Minibinder edits against holo-[acyl-carrier-protein] synthase

The target, holo-[acyl-carrier-protein] synthase: MNPVGLGFDLVDLERFRLLYGDSDPDTLCRVFTPHELEVTAAGADRWHRLAARWAVKEAVLKVLGGMQDGMSWTDIELRTAPDGSPSVKLHRGASAKAQSLGITSWLVSISHTDNTVGAVTIGAST

The starting minibinder, 72 residues long: MTRIYRMTTEDGREEDFYVPGGEHEDVSYSLDGSAPPPPGVLTAVAYDEDGRRVRLRVDATERTVVFERLPQ

Predicted complex (target, then binder):
Amino acid sequence: MNPVGLGFDLVDLERFRLLYGDSDPDTLCRVFTPHELEVTAAGADRWHRLAARWAVKEAVLKVLGGMQDGMSWTDIELRTAPDGSPSVKLHRGASAKAQSLGITSWLVSISHTDNTVGAVTIGAST
Amino acid sequence: MTRIYRMTTEDGREEDFYVPGGEHEDVSYSLDGSAPPPPGVLTAVAYDEDGRRVRLRVDATERTVVFERLPQ
Repeated sequence: MNPVGLGFDLVDLERFRLLYGDSDPDTLCRVFTPHELEVTAAGADRWHRLAARWAVKEAVLKVLGGMQDGMSWTDIELRTAPDGSPSVKLHRGASAKAQSLGITSWLVSISHTDNTVGAVTIGAST
Repeated sequence: MTRIYRMTTEDGREEDFYVPGGEHEDVSYSLDGSAPPPPGVLTAVAYDEDGRRVRLRVDATERTVVFERLPQ
């Protein structure tokens, strides 16, 4: 594995909830994929789990050089394996940008405290 | 603003590594549950698509990145 670049993002949970806590479904769908919304729909820690996905999207975007024409937030998706390990899946414009940078795989780390979620993503080539 | 850090590859070569400037440069943060590192240092254990683990250390002062593959 040849790491190429790193993105890092910190999300303040109280601020995140203020920005998105009363958002209608259409607003959330512009940011989160249907799968991301489905797997986070229930539970007392919903906003933790959504904030984690937001932090990952931001960290990936930093590796890709920022939001560009033809990209949307739903192009960057956090998946969770049955063993709980996180992984990044890219779609459409974000996938195309990653390929143009020689990025063929992603490493991801997520951590949180009571009020903060941090994410690191690493774009890598084979 | 993106910064260029020095990364040593597993075979000993030095490569450019791209890190966003600003937000992390004063941050002491550990994403692996270890004790907080010195100021300007980020430590983490990250997962690849197969669930393999990599430990990393990013030092904003020295502009270095170190990766270490961990056992399964």

The site consists mostly of target β-strands. Binder strand 2 pairs with the backbone of target V4 and L6, and binder strand 3 with that of target V108. Binder side chains cover a largely nonpolar surface that includes target P3, F8, L107, V120 and I122, and also meet the charged target K62.

All structures and binding effects described here are computed predictions, not measurements. Each round edits the best design so far, called the incumbent. Target residues are marked as such, and all others belong to the binder.

1. What does L56→Y do in strand 4? The predicted effect is negative, and the starting design remains the incumbent. L56 rests against target I122, whereas the tyrosine variant cannot be placed reliably on the target. A larger ring with a polar tip may fit poorly at this aliphatic contact.

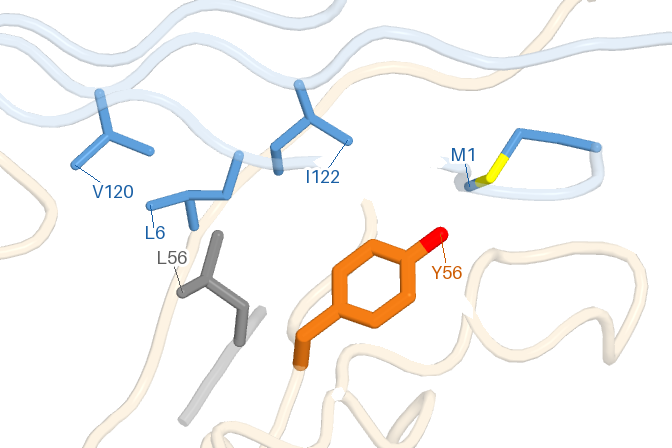
L56→Y is laid onto the earlier pose near target M1, L6, V120 and I122, with the old side chain gray, the new one orange and target residues blue. Throughout, dashed lines are the polar contacts of just the one model drawn; a bond that most other predictions lack is treated as absent in the text.

2. How does Y18→P fare in strand 2? It is superior by the score and is carried forward. Y18 lies against target V4 and makes backbone hydrogen bonds with target V4 and L6, while proline only grazes them. Elsewhere, E23 gains a hydrogen bond to the target L10 backbone and Y29 reaches target G118, but F17 and Y47 lose some packing. These mixed changes do not clearly explain the gain.

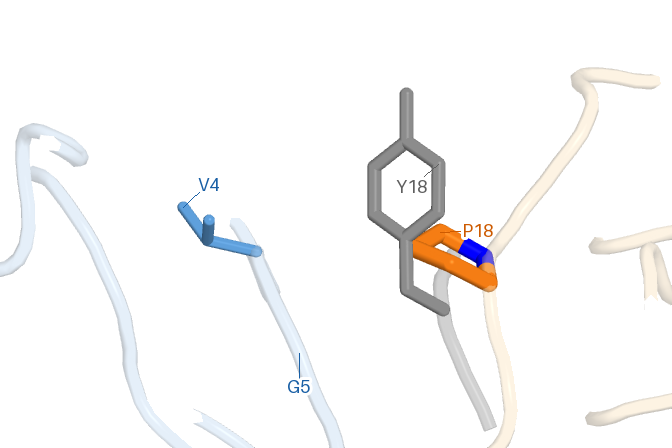
Y18→P is shown beside target V4 and G5.

3. What follows from adding a hydroxyl in strand 5 with F67→Y? The variant is predicted to bind much more weakly and is dropped. F67 sits among target P3, L6 and I122, but with tyrosine no dependable binding arrangement emerges. The likely cost is burying a polar group among side chains that cannot hydrogen-bond to it.

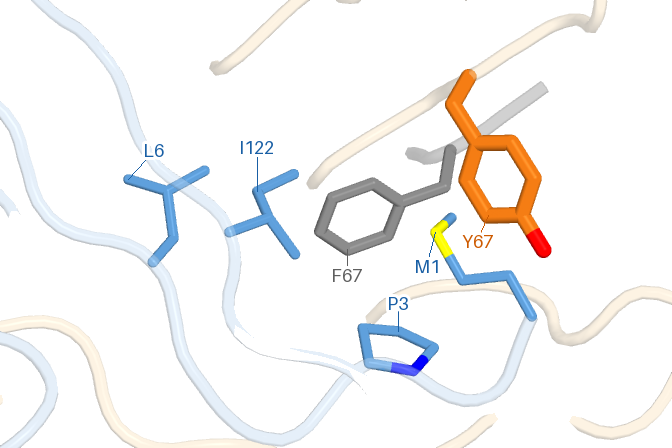
F67→Y is shown among target M1, P3, L6 and I122.

4. How does Y29→R + V45→E + F67→R compare with the incumbent? It is far inferior by the score and is set aside. In the incumbent, loop residue Y29 covers target F8, L10 and G118, the V45 backbone in strand 3 bonds to target S109, and F67 occupies its nonpolar patch. The variant's placement is uncertain. Charge at position 67 is a plausible liability, given round 3, but the edits cannot be separated.

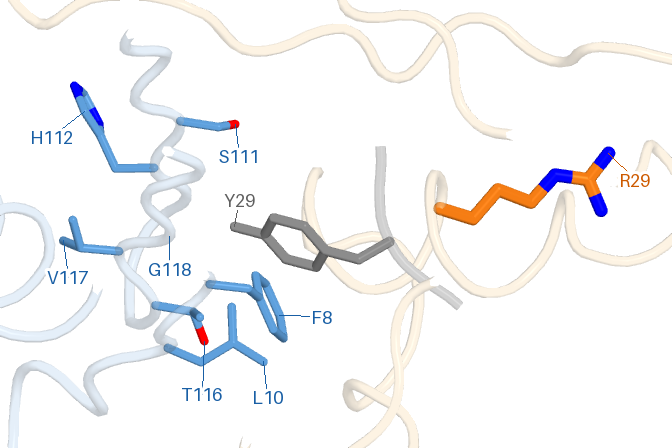
Y29→R is shown with target F8, L10, S111, H112 and G118.

5. What comes of F17→W + E23→N + L56→M? The predicted effect is strongly negative, so none is kept. F17 in strand 2 lies along target P3 through L6, loop residue E23 forms a salt bridge with target K62, and L56 meets target L6 and I122. The variant yields no trustworthy complex. Either the missing charge or the reshaped nonpolar side chains could be responsible.

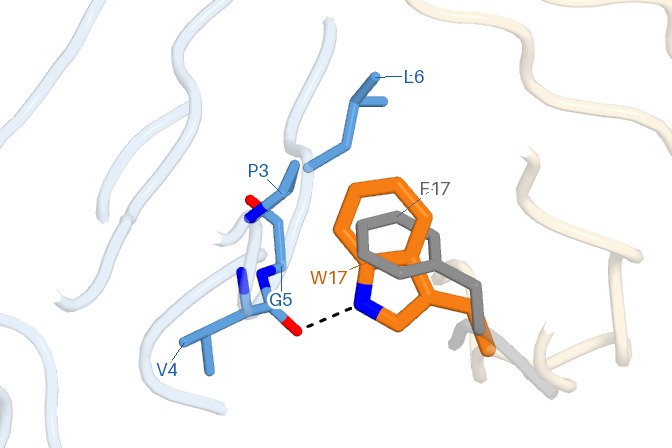
F17→W is shown along target P3, V4, G5 and L6.

6. Where does V19→I + P20→L + Y29→R rank? It is about level by the score, and the incumbent stays. In strand 2, position 19 still skims target L6 and position 20 still meets target K62. Arginine replaces the packing of Y29 with glancing contacts, while V27 gains target F8 and L31 loses target I110. Since arginine is tolerated here, it is unlikely to explain round 4 alone.

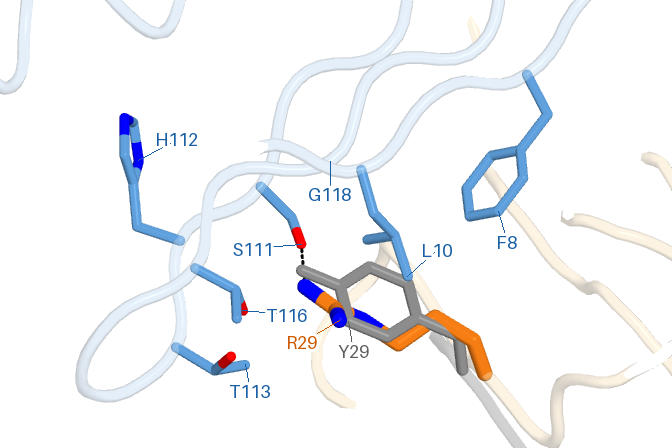
Y29→R is shown near target F8, L10, S111, H112, T113, T116 and G118.

7. What happens with P20→D alone? This design is predicted to bind much more tightly and becomes the incumbent. D20 keeps the contact with target K62 and adds backbone hydrogen bonds with target L6 and F8. P18 now settles against target V4 and G5 and bonds to the target L6 backbone. Proline lacks an amide hydrogen, so replacing it at position 20 probably lets the strands pair further. The negative charge may also suit target K62, though D20 shows no salt bridge.

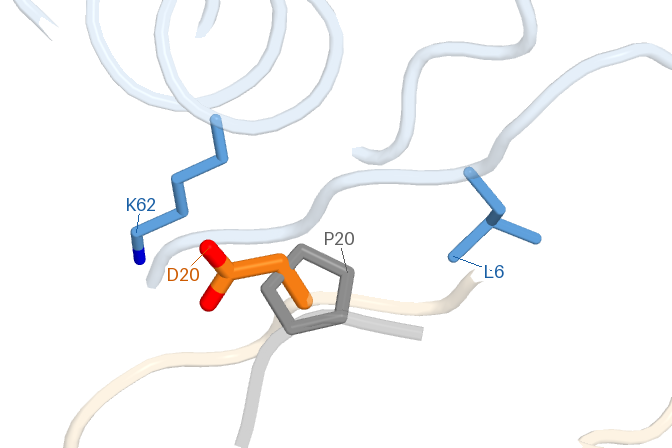
P20→D is shown beside target L6 and K62.

8. What does G21→L do in the adjoining loop? The predicted effect is about neutral, and the incumbent keeps glycine. The G21 backbone hydrogen-bonds to target K62, whereas leucine leans on target F8. Y29 also gains target F8, while H24 loses its bond to the target L10 backbone. New nonpolar contact seems to offset the lost hydrogen bonds.

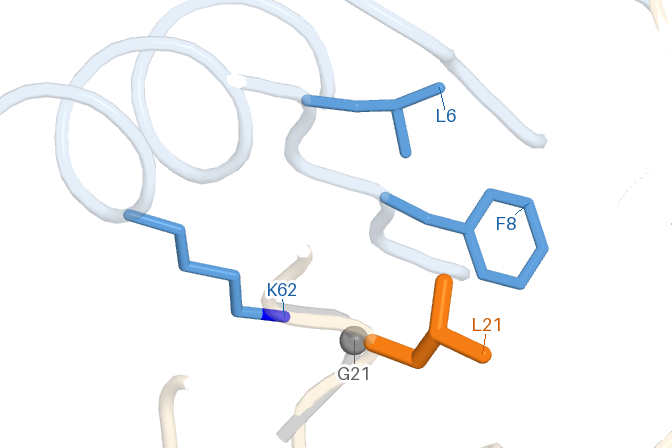
G21→L is shown with target L6, F8 and K62.

9. How does D20→S + V45→T + F67→L perform? It is far inferior by the score and is discarded. S20 preserves the strand pairing, and T45 the backbone bond to target S109. L67 holds only target P3, giving up target M1 and I122, and both G21 and H24 lose hydrogen bonds. Underfilling the space at position 67 may matter, as may losing the charge near target K62, but neither is tested alone.

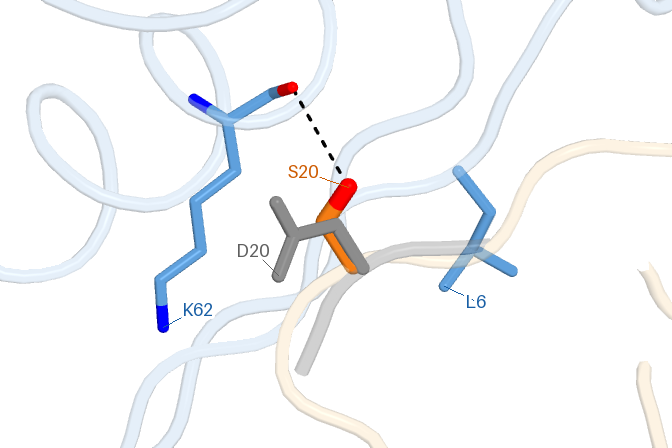
D20→S is shown next to target L6 and K62.

10. What is the result of L31→F + A46→F + R69→E? The predicted effect is strongly negative, and the incumbent stands. In the loop, F31 lacks leucine's contact with target S109, and in strand 5, E69 loses a faint contact with target M1. In strand 3, F46 reaches beyond target L107 to target V108, S109, V120 and I122. However, the binder shifts, breaking the backbone bonds from V45 to target S109 and from Y47 to target V108. The added rings may push strand 3 out of place.

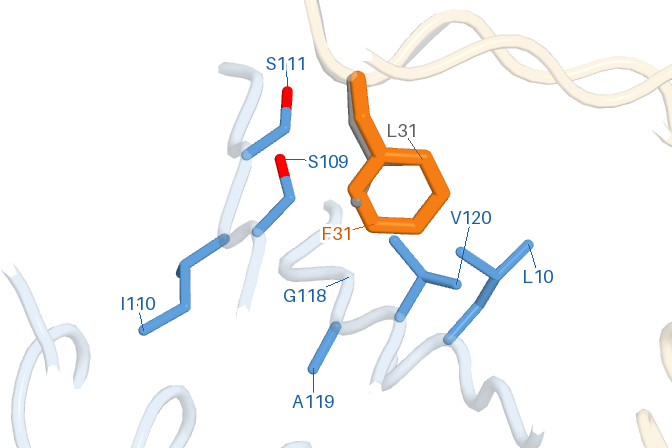
L31→F is shown among target S109, I110, S111, G118, A119 and V120.

11. What does trading a ring for a branched chain do in F17→L? The variant is predicted to bind more weakly, so F17 stays. Leucine touches the same stretch, target P3 through L6, but P18 loses its packing against target V4 and G5, and G21 its bond to target K62. The phenyl ring may help seat the rest of strand 2.

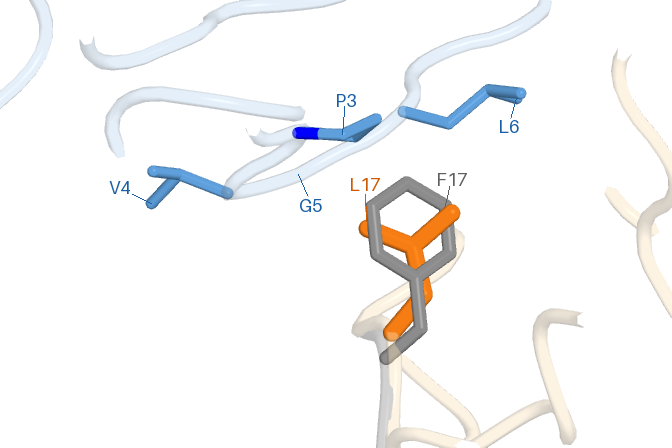
F17→L is shown against target P3, V4, G5 and L6.

12. How does strand 4 respond to V54→Y? The score is essentially unchanged, and the incumbent keeps valine. Both side chains contact target M1 and L107. F67 gains contact with target L107 as A46 loses it. There appears to be room for a ring here, with no net benefit from the ring alone.

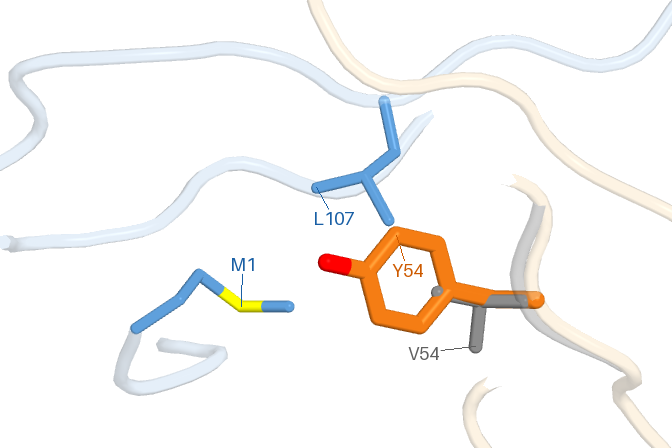
V54→Y is shown beside target M1 and L107.

13. What does M7→I + P18→M + A46→M yield? The design is predicted to bind much more weakly and is not retained. Position 7 in strand 1 still meets target P3. M18 keeps the backbone bond with target L6 but loses proline's packing against target V4 and G5. M46 spreads over target L107 through S109 and target V120 through I122. The loss at position 18 or crowding at 46 could contribute, but the contacts leave so large a drop unexplained.

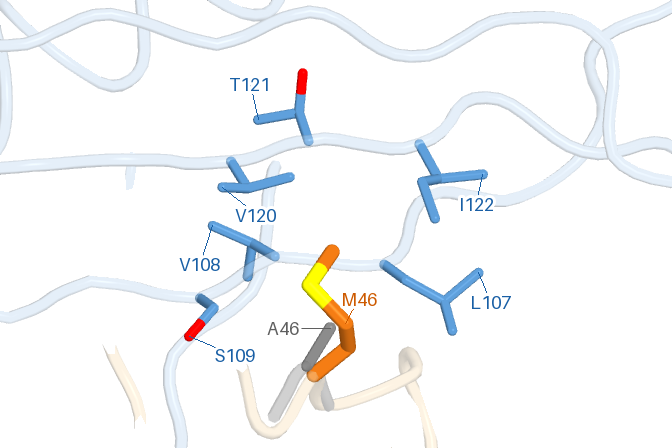
A46→M is shown with target L107, V108, S109, V120, T121 and I122.

14. How does L42→Q + L56→M + F67→Y turn out? It is far inferior by the score, leaving the incumbent in place. Beforehand, L42 in strand 3 rests on target F8, L56 brushes target L6, V120 and I122, and F67 contacts target M1, P3 and I122. Afterward, the binder has no reliable position. F67→Y is harmful alone in round 3 and may suffice here, so little can be concluded about its companions.

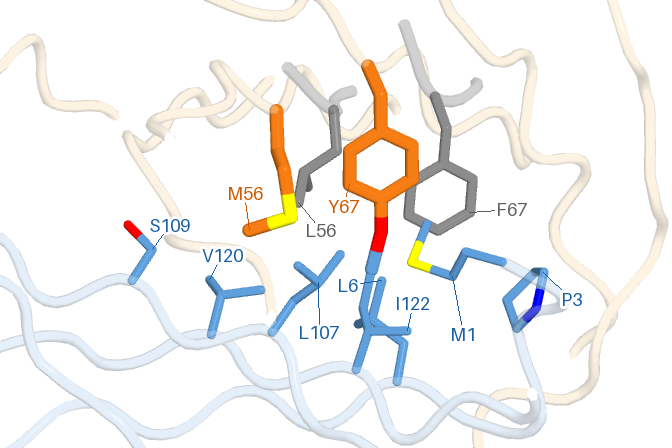
F67→Y + L56→M is shown near target M1, P3, L6, L107, V120 and I122.

15. What happens with G21→L + A46→L + V54→Y? The predicted effect is positive, and all three edits enter the incumbent. Where alanine meets only target L107, L46 also covers target V108, S109, V120 and I122, with the strand pairing intact. L21 trades the bond to target K62 for contact with target F8, and Y54 stays against target M1 and L107. Y29 gains hydrogen bonds to the backbone of target S111 and G118, while H24 loses its bond to target L10. Because G21→L and V54→Y are each neutral alone, A46→L is the likeliest contributor, although the gain could require the combination.

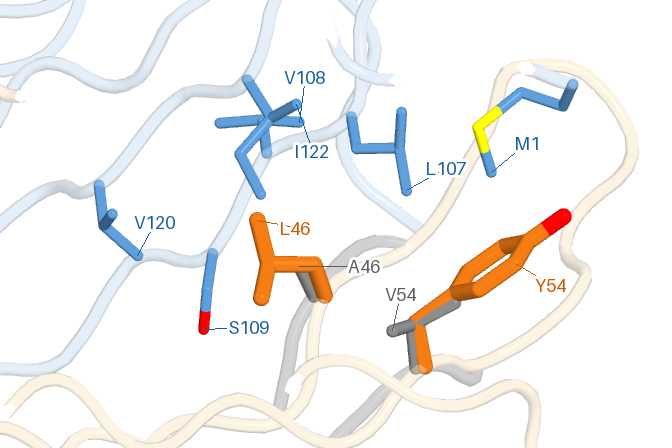
A46→L + V54→Y is shown with target M1, L107, V108, S109, V120 and I122.

16. What does E15→F do in strand 2? Predicted binding is about the same, so the edit is not adopted. Glutamate only skims target N2, while phenylalanine lies against target P3. R13 gains hydrogen bonds to target M1 and N2, and L31 gains target G118 but loses its backbone bond to target S109. These exchanges may roughly cancel.

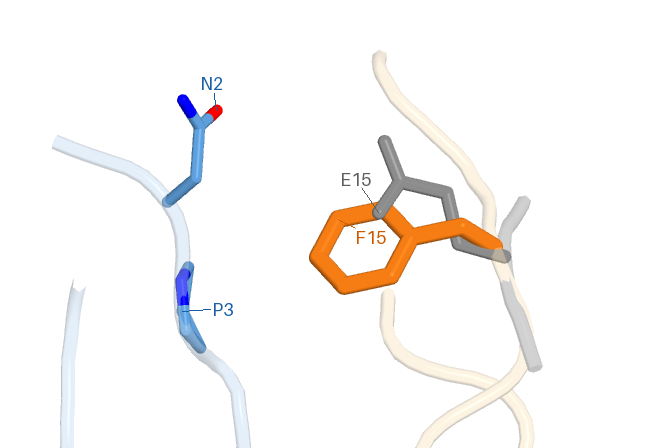
E15→F is shown beside target N2 and P3.

The best design overall comes from round 15. It carries Y18→P + P20→D + G21→L + A46→L + V54→Y, is far superior to the start by the score, and has a confidently predicted interface.

Its sequence is: MTRIYRMTTEDGREEDFPVDLGEHEDVSYSLDGSAPPPPGVLTAVLYDEDGRRYRLRVDATERTVVFERLPQ

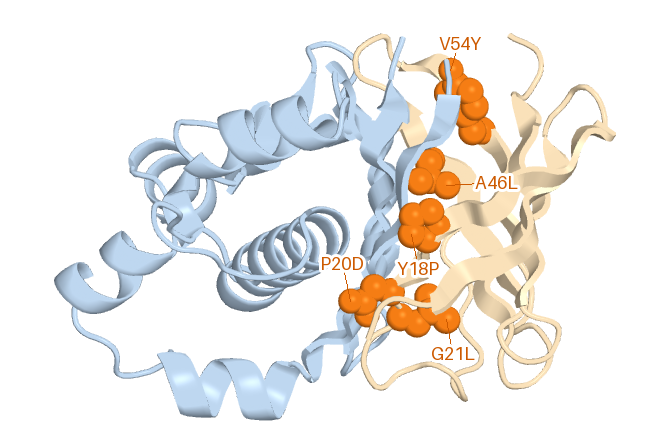
The whole final complex is shown with the target pale blue, the binder pale orange and the side chains that differ from the start as orange spheres.

Against this target, the predictions favor backbone pairing in two places: binder positions 18 and 20 with target L6 and F8, and Y47 with target V108, supported by the V45 backbone bond to target S109. Proline is preferred to tyrosine at 18, but aspartate is much preferred to proline at 20. An available amide hydrogen may not be enough there, since leucine, tried with other edits, does not establish the pairing.

The predictions also favor well-fitted nonpolar side chains over the target's sheet. Phenylalanine is preferred at 17 and 67, around target P3, and leucine over tyrosine at 56. Leucine at 46, in the company of L21 and Y54, spans target L107, V120 and I122. H24, Y29 and L42 cover target F8, and L31 lies along target S109 through S111, though none of these positions is tested alone.

The clearest things to avoid are a hydroxyl on the ring at 67, tyrosine at 56 and leucine at 17. Combined edits also caution against charge or a smaller side chain at 67, and against bulk at 31 and 46 that adds contact at the expense of backbone pairing.